Student: The target is a general stress protein from Acetobacteraceae, with this sequence: MPETRSDAEAKRKVWEMVKDVEVTMMVTEGGDGHLRGRPMRAVNKEFDGVLWFFASAGSAVTDETRADGRVLLAYSDPSSQNYVSISGTATVVRDQAKQKALWSEPMRVWFPGGAEDPKIELIRVECEGAEYWDSPSSTLVHAYGYLKAVTTGEPPHPGENDKVDFSKKAG

The starting design is an 80-residue minibinder: SREREEIRRRLEELLPRYRENLEKYKDRYSEKTKNLLRRQIAELEQAIEEGIPNADEFEDMASYLMVGHMAHTEKDFAAQ

Where do the two meet?

Tutor: The structures and effects discussed here are a model's predictions, plausible but untested by experiment. The site includes a largely nonpolar helical stretch of the target, with P106, M107, V109 and W110, a strand running through R38, P39 and M40, and loops carrying E22, V23 and R41. The binder's first helix lies against target V109 and W110, while its third helix runs across the wider site.

Student: The first round is A71→L, in the binder's third helix. What happens?

Tutor: Predicted affinity is much lower, so the starting design remains the current lead. Binder A71 only grazes target E22, V23 and R41, and with leucine there is no reliable bound arrangement. The larger side chain probably lacks room beside those residues.

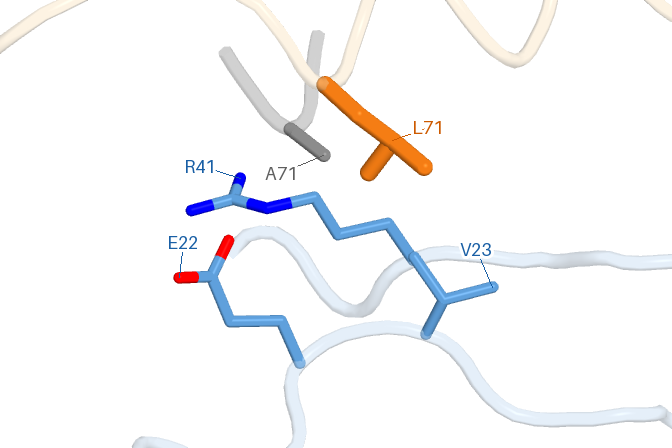
A71→L overlaid on the earlier design's pose, with the old side chain gray, the new one orange, and target E22, V23 and R41 blue. Each close-up shows one of several predicted models, with close polar atoms joined by dashes; the text counts only contacts that most of the models share.

Student: What about V67→A, one helical turn earlier?

Tutor: This replacement is predicted to stabilize the complex, and the variant becomes the current lead. Alanine rests against target V23, P39 and M40, just as valine does, and binder A71 now settles against target E22. A smaller side chain may let the helix sit closer without giving up its nonpolar partners.

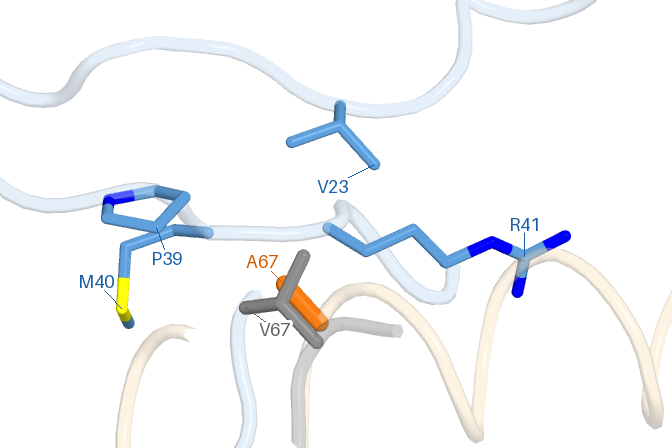
V67→A with target V23, P39, M40 and R41.

Student: With A67 in place, how does E59→R fare?

Tutor: Predicted affinity is lower, and glutamate stays. Binder E59, in the third helix, lies against target S59 and A60 and hydrogen bonds to the A60 backbone. Arginine instead bonds to the backbone of target G58 and forms a salt bridge with target D63, but it also approaches the positive target R36. Binder A67 loses target V23, and binder A71 loses target E22. Repulsion and poorer packing may outweigh the new salt bridge.

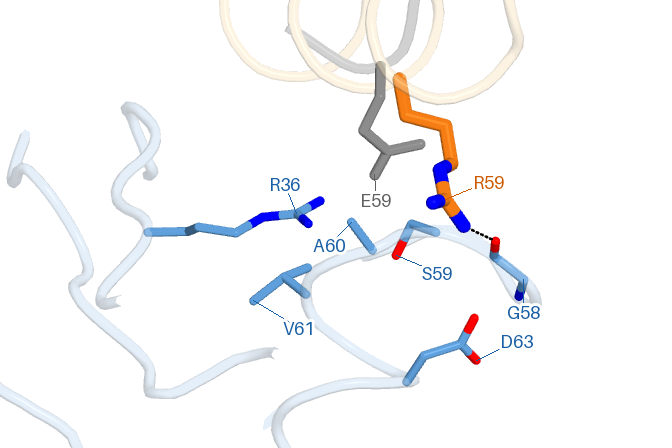
E59→R with target R36, G58, S59, A60, V61 and D63.

Student: And R9→M, in the first helix?

Tutor: Predicted affinity is about the same, so it is not carried forward. Binder R9 is near the like charge of target K119 in the starting design, but it has no persistent target contact in the current lead. Methionine has none either, which suggests there is little to gain by removing this charge.

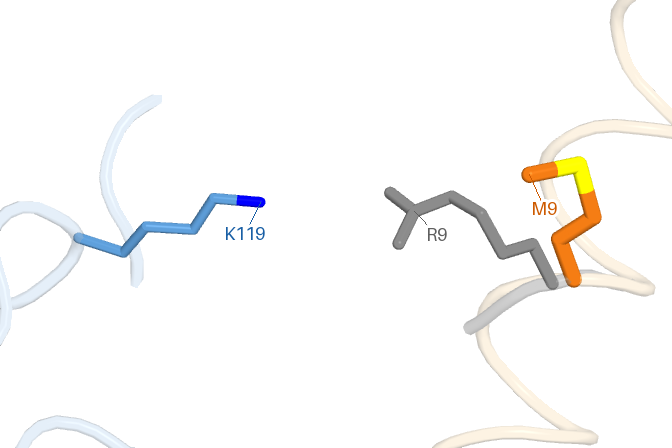
R9→M with target K119.

Student: What does K75→I do in the third helix?

Tutor: It is predicted to destabilize the complex severely, and lysine is kept. Binder K75 forms a salt bridge with target E22, whereas the isoleucine variant cannot be placed on the target with confidence. A nonpolar side chain offers the glutamate no opposite charge, so the lost pairing is the likely cause.

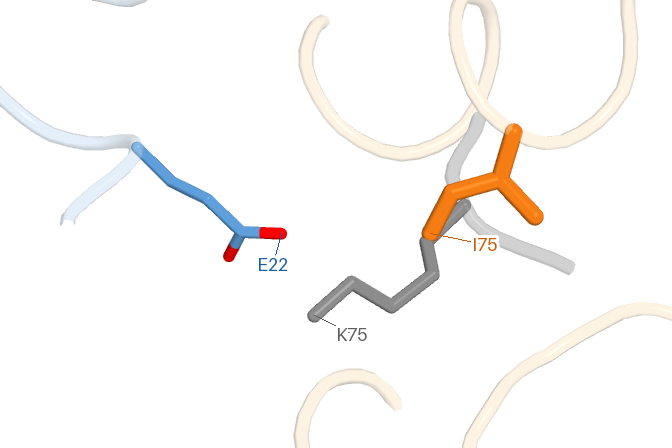
K75→I with target E22.

Student: This round returns to binder position 71 with A71→T. What is the result?

Tutor: There is little change in predicted affinity, and alanine stays. In the current lead, A71 touches target E22 and R41, while threonine keeps the E22 contact. Taken with the leucine result, this suggests room for a modest side chain but not a bulky one.

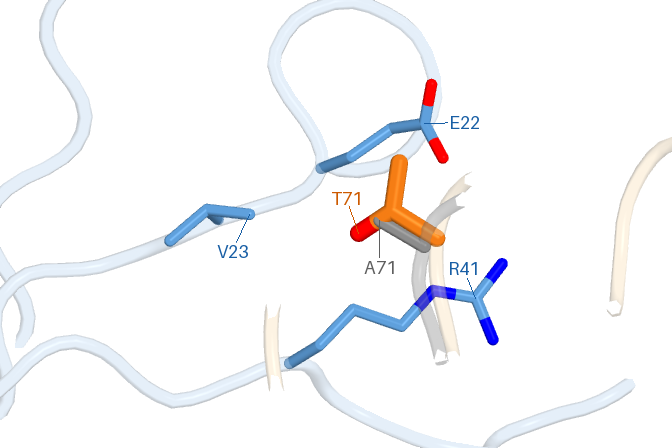
A71→T with target E22, V23 and R41.

Student: How about L65→D, also in the third helix?

Tutor: Predicted affinity is far lower, so leucine remains. Binder L65 lies against target W110, and the aspartate variant has no dependable bound structure. Leucine suits the broad tryptophan ring, whereas aspartate would probably have to shed water there with little in return.

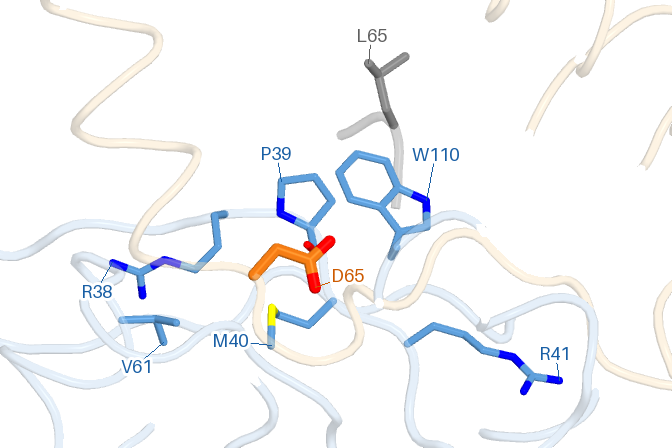
L65→D overlaid on the earlier design's pose, with target R38, P39, M40, R41, V61 and W110.

Student: What follows from H69→F, a turn further along?

Tutor: Predicted affinity is higher, and F69 joins A67 in the current lead. Histidine contacts target P106 and V109. Phenylalanine keeps both and also reaches target W110, while binder Y18 gains a hydrogen bond to that tryptophan. The larger, fully nonpolar ring seems to cover this hydrophobic patch better.

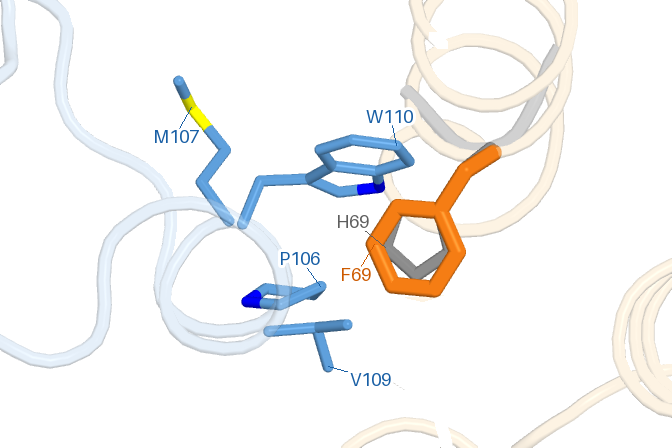
H69→F with target P106, M107, V109 and W110.

Student: And E74→L, in the same helix?

Tutor: Leucine is predicted to stabilize the complex, so the current lead takes it too. Binder E74 lies against target R41 and forms a salt bridge with it. Leucine gives up the bridge, still touches R41, and adds target P106 and M107. Binder M70 also gains contact with target R41, and binder K75 now nestles against target E22. The broader packing apparently more than repays the lost charge pair.

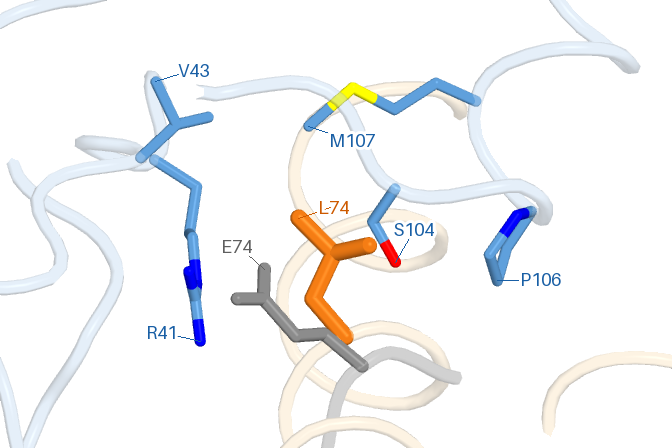
E74→L with target R41, V43, S104, P106 and M107.

Student: Y29→F sits in a binder loop. How does it compare?

Tutor: It leaves predicted affinity essentially level and is not adopted. Tyrosine only brushes target P106, and phenylalanine makes no lasting contact. The hydroxyl that distinguishes them appears to matter little.

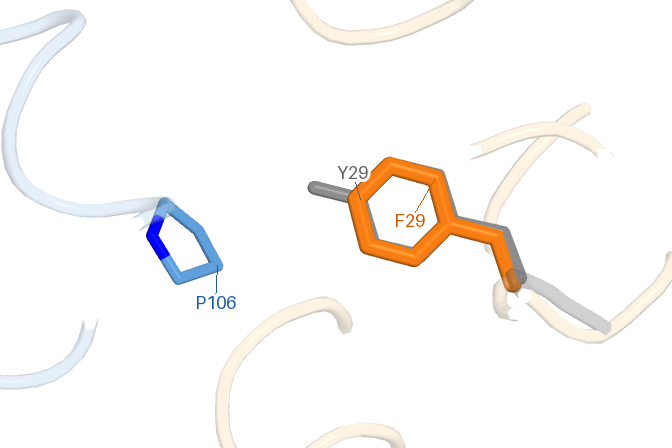
Y29→F with target P106.

Student: What about F77→I, near the end of the third helix?

Tutor: That is predicted to destabilize the complex, so F77 stays. Both side chains rest on target P106, and in the variant binder Y25 also gains contact with that proline. The contacts alone do not explain the loss, though a flat aromatic ring may fit against proline better than a branched chain does.

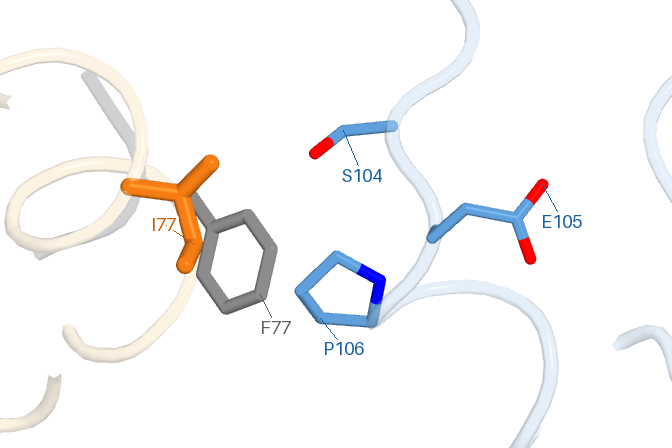
F77→I with target S104, E105 and P106.

Student: What happens with Y25→I, in the first helix?

Tutor: Predicted affinity is much lower, and the current lead is unchanged. Binder Y25 makes only glancing contact with target E105, yet the isoleucine variant has no trustworthy placement. So faint a contact does not account for the effect. The tyrosine might support the binder's own fold.

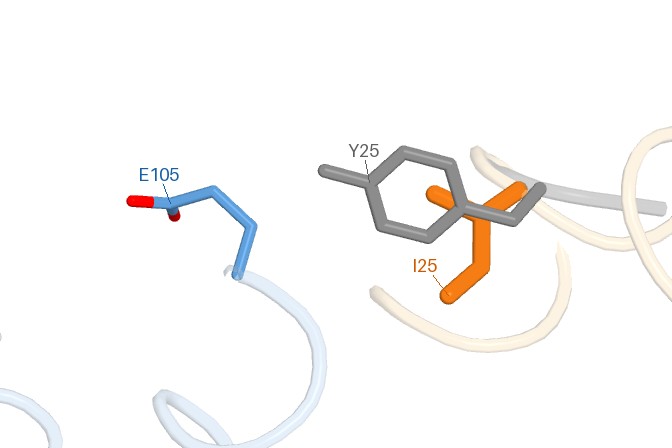
Y25→I overlaid on the earlier design's pose, with target E105.

Student: And A62→E, back in the third helix?

Tutor: The complex is predicted to be about as stable as before, so alanine is retained. Either residue touches target W110. With glutamate, binder Y18 loses its hydrogen bond to W110 and binder M66 loses contact with target F111, so neither interaction seems decisive.

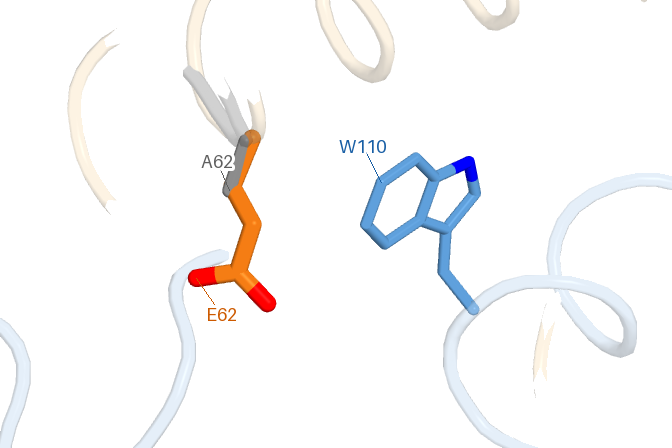
A62→E with target W110.

Student: How does Y25→D turn out?

Tutor: It is predicted to destabilize the complex greatly, and tyrosine stays. The light touch on target E105 gives way to no credible bound arrangement. Aspartate could repel that glutamate, but uncharged isoleucine fares badly too, so losing the tyrosine itself is the more consistent explanation.

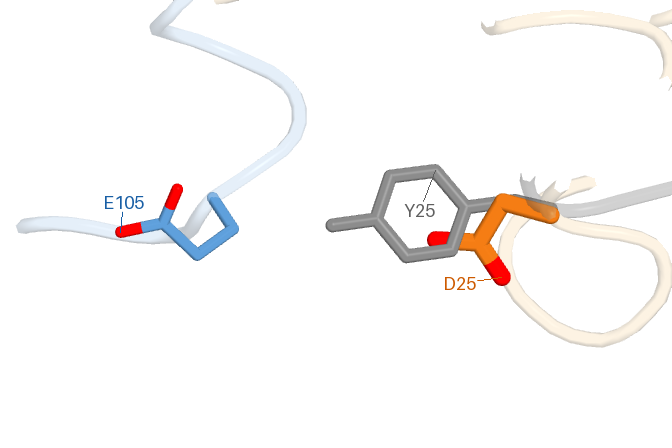
Y25→D overlaid on the earlier design's pose, with target E105.

Student: A67→V restores the starting residue. What does it do now?

Tutor: Predicted affinity is far lower, so A67 is kept. Alanine fits against target V23 and P39, while the valine variant cannot be positioned reliably. Both comparisons at this position favor the smaller residue. Valine does find a place in the starting design, so perhaps the interface with binder F69 and L74 is less forgiving of its bulk.

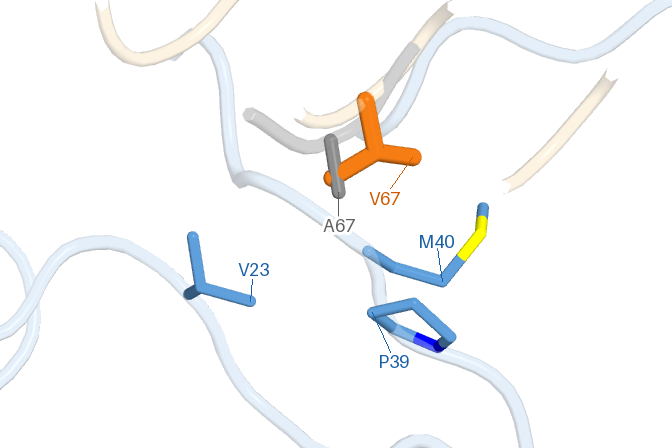
A67→V with target V23, P39 and M40.

Student: What comes of S63→D, a turn earlier in that helix?

Tutor: Predicted affinity hardly moves, and serine remains. Both binder residues lie against target R38, but the aspartate forms no salt bridge with it. Binder M66 gains contact with target F54, while binder Y18 loses its hydrogen bond to target W110. Placing opposite charges near each other does not guarantee a benefit.

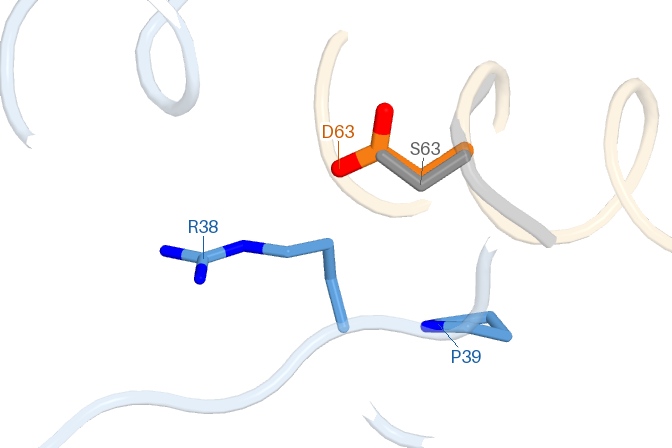
S63→D with target R38 and P39.

Student: How about F69→K?

Tutor: Lysine is predicted to destabilize the complex sharply, so the current lead keeps phenylalanine. Binder F69 spans target P106, V109 and W110, and no convincing complex emerges with lysine. A flexible, charged chain probably suits this nonpolar patch poorly, which agrees with the preference for phenylalanine over the more polar histidine.

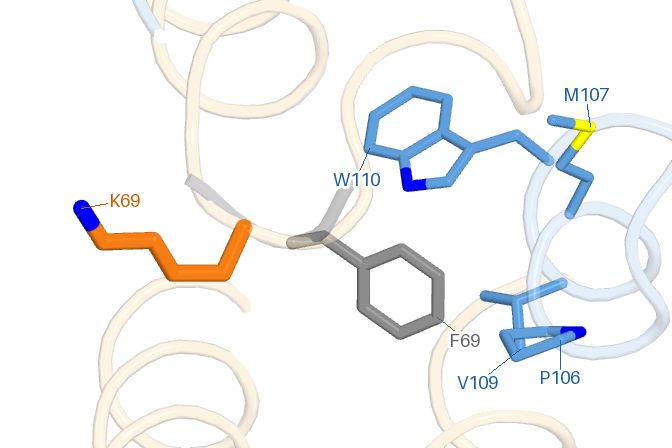
F69→K overlaid on the earlier design's pose, with target P106, M107, V109 and W110.

Student: And M61→F, in the third helix?

Tutor: Predicted affinity is roughly unchanged, and methionine stays. Neither side chain holds a steady contact with the target, which may explain the tolerance. Elsewhere, binder Y18 loses its hydrogen bond to target W110, and binder L74 and K75 lose their packing against target R41 and E22, respectively, at no evident cost.

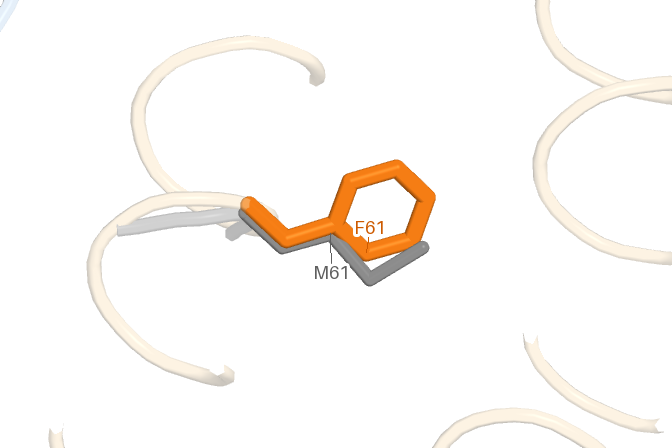
M61→F, with no target residue near enough to be drawn.

Student: Which design is best overall?

Tutor: The one carrying V67→A + H69→F + E74→L. Its predicted affinity is much higher than the starting design's, and its interface is modelled with confidence. Its sequence is: SREREEIRRRLEELLPRYRENLEKYKDRYSEKTKNLLRRQIAELEQAIEEGIPNADEFEDMASYLMAGFMAHTLKDFAAQ

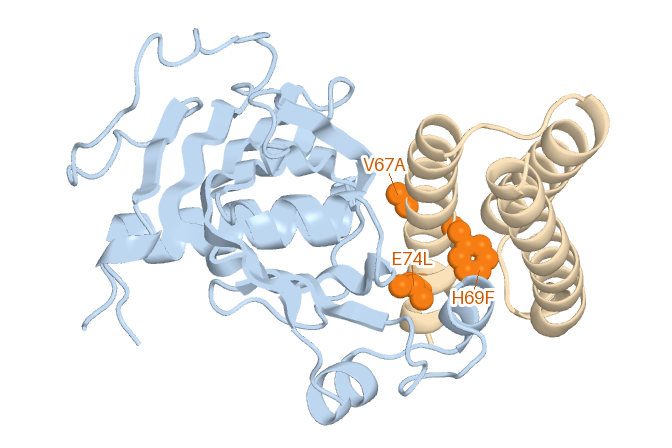
The whole final complex, with the target pale blue, the binder pale orange, and side chains that differ from the start as orange spheres.

Student: So what does this target want from a binder?

Tutor: The predictions favor nonpolar cover over target P106, M107, V109 and W110, supplied by leucines at binder positions 65 and 74 and phenylalanines at 69 and 77. Binder L14, R17, Y18, N21, M66, M70 and T73 also line this patch, though no round tests them. Near target E22, V23 and P39, the preference is for small side chains: alanine at binder position 67, and alanine or threonine at 71.

The predictions also favor keeping binder K75 for its salt bridge with target E22, binder E59 for its hydrogen bond to the target backbone, and binder Y25 despite its slight contact. Binder positions 9, 29, 61, 62 and 63 tolerate the replacements tried, without clear gain. The changes predicted to do harm in the binder are charge at 65 or 69, bulk at 67 or 71, charge reversal at 59, loss of the lysine at 75, and loss of the aromatic ring at 25 or 77.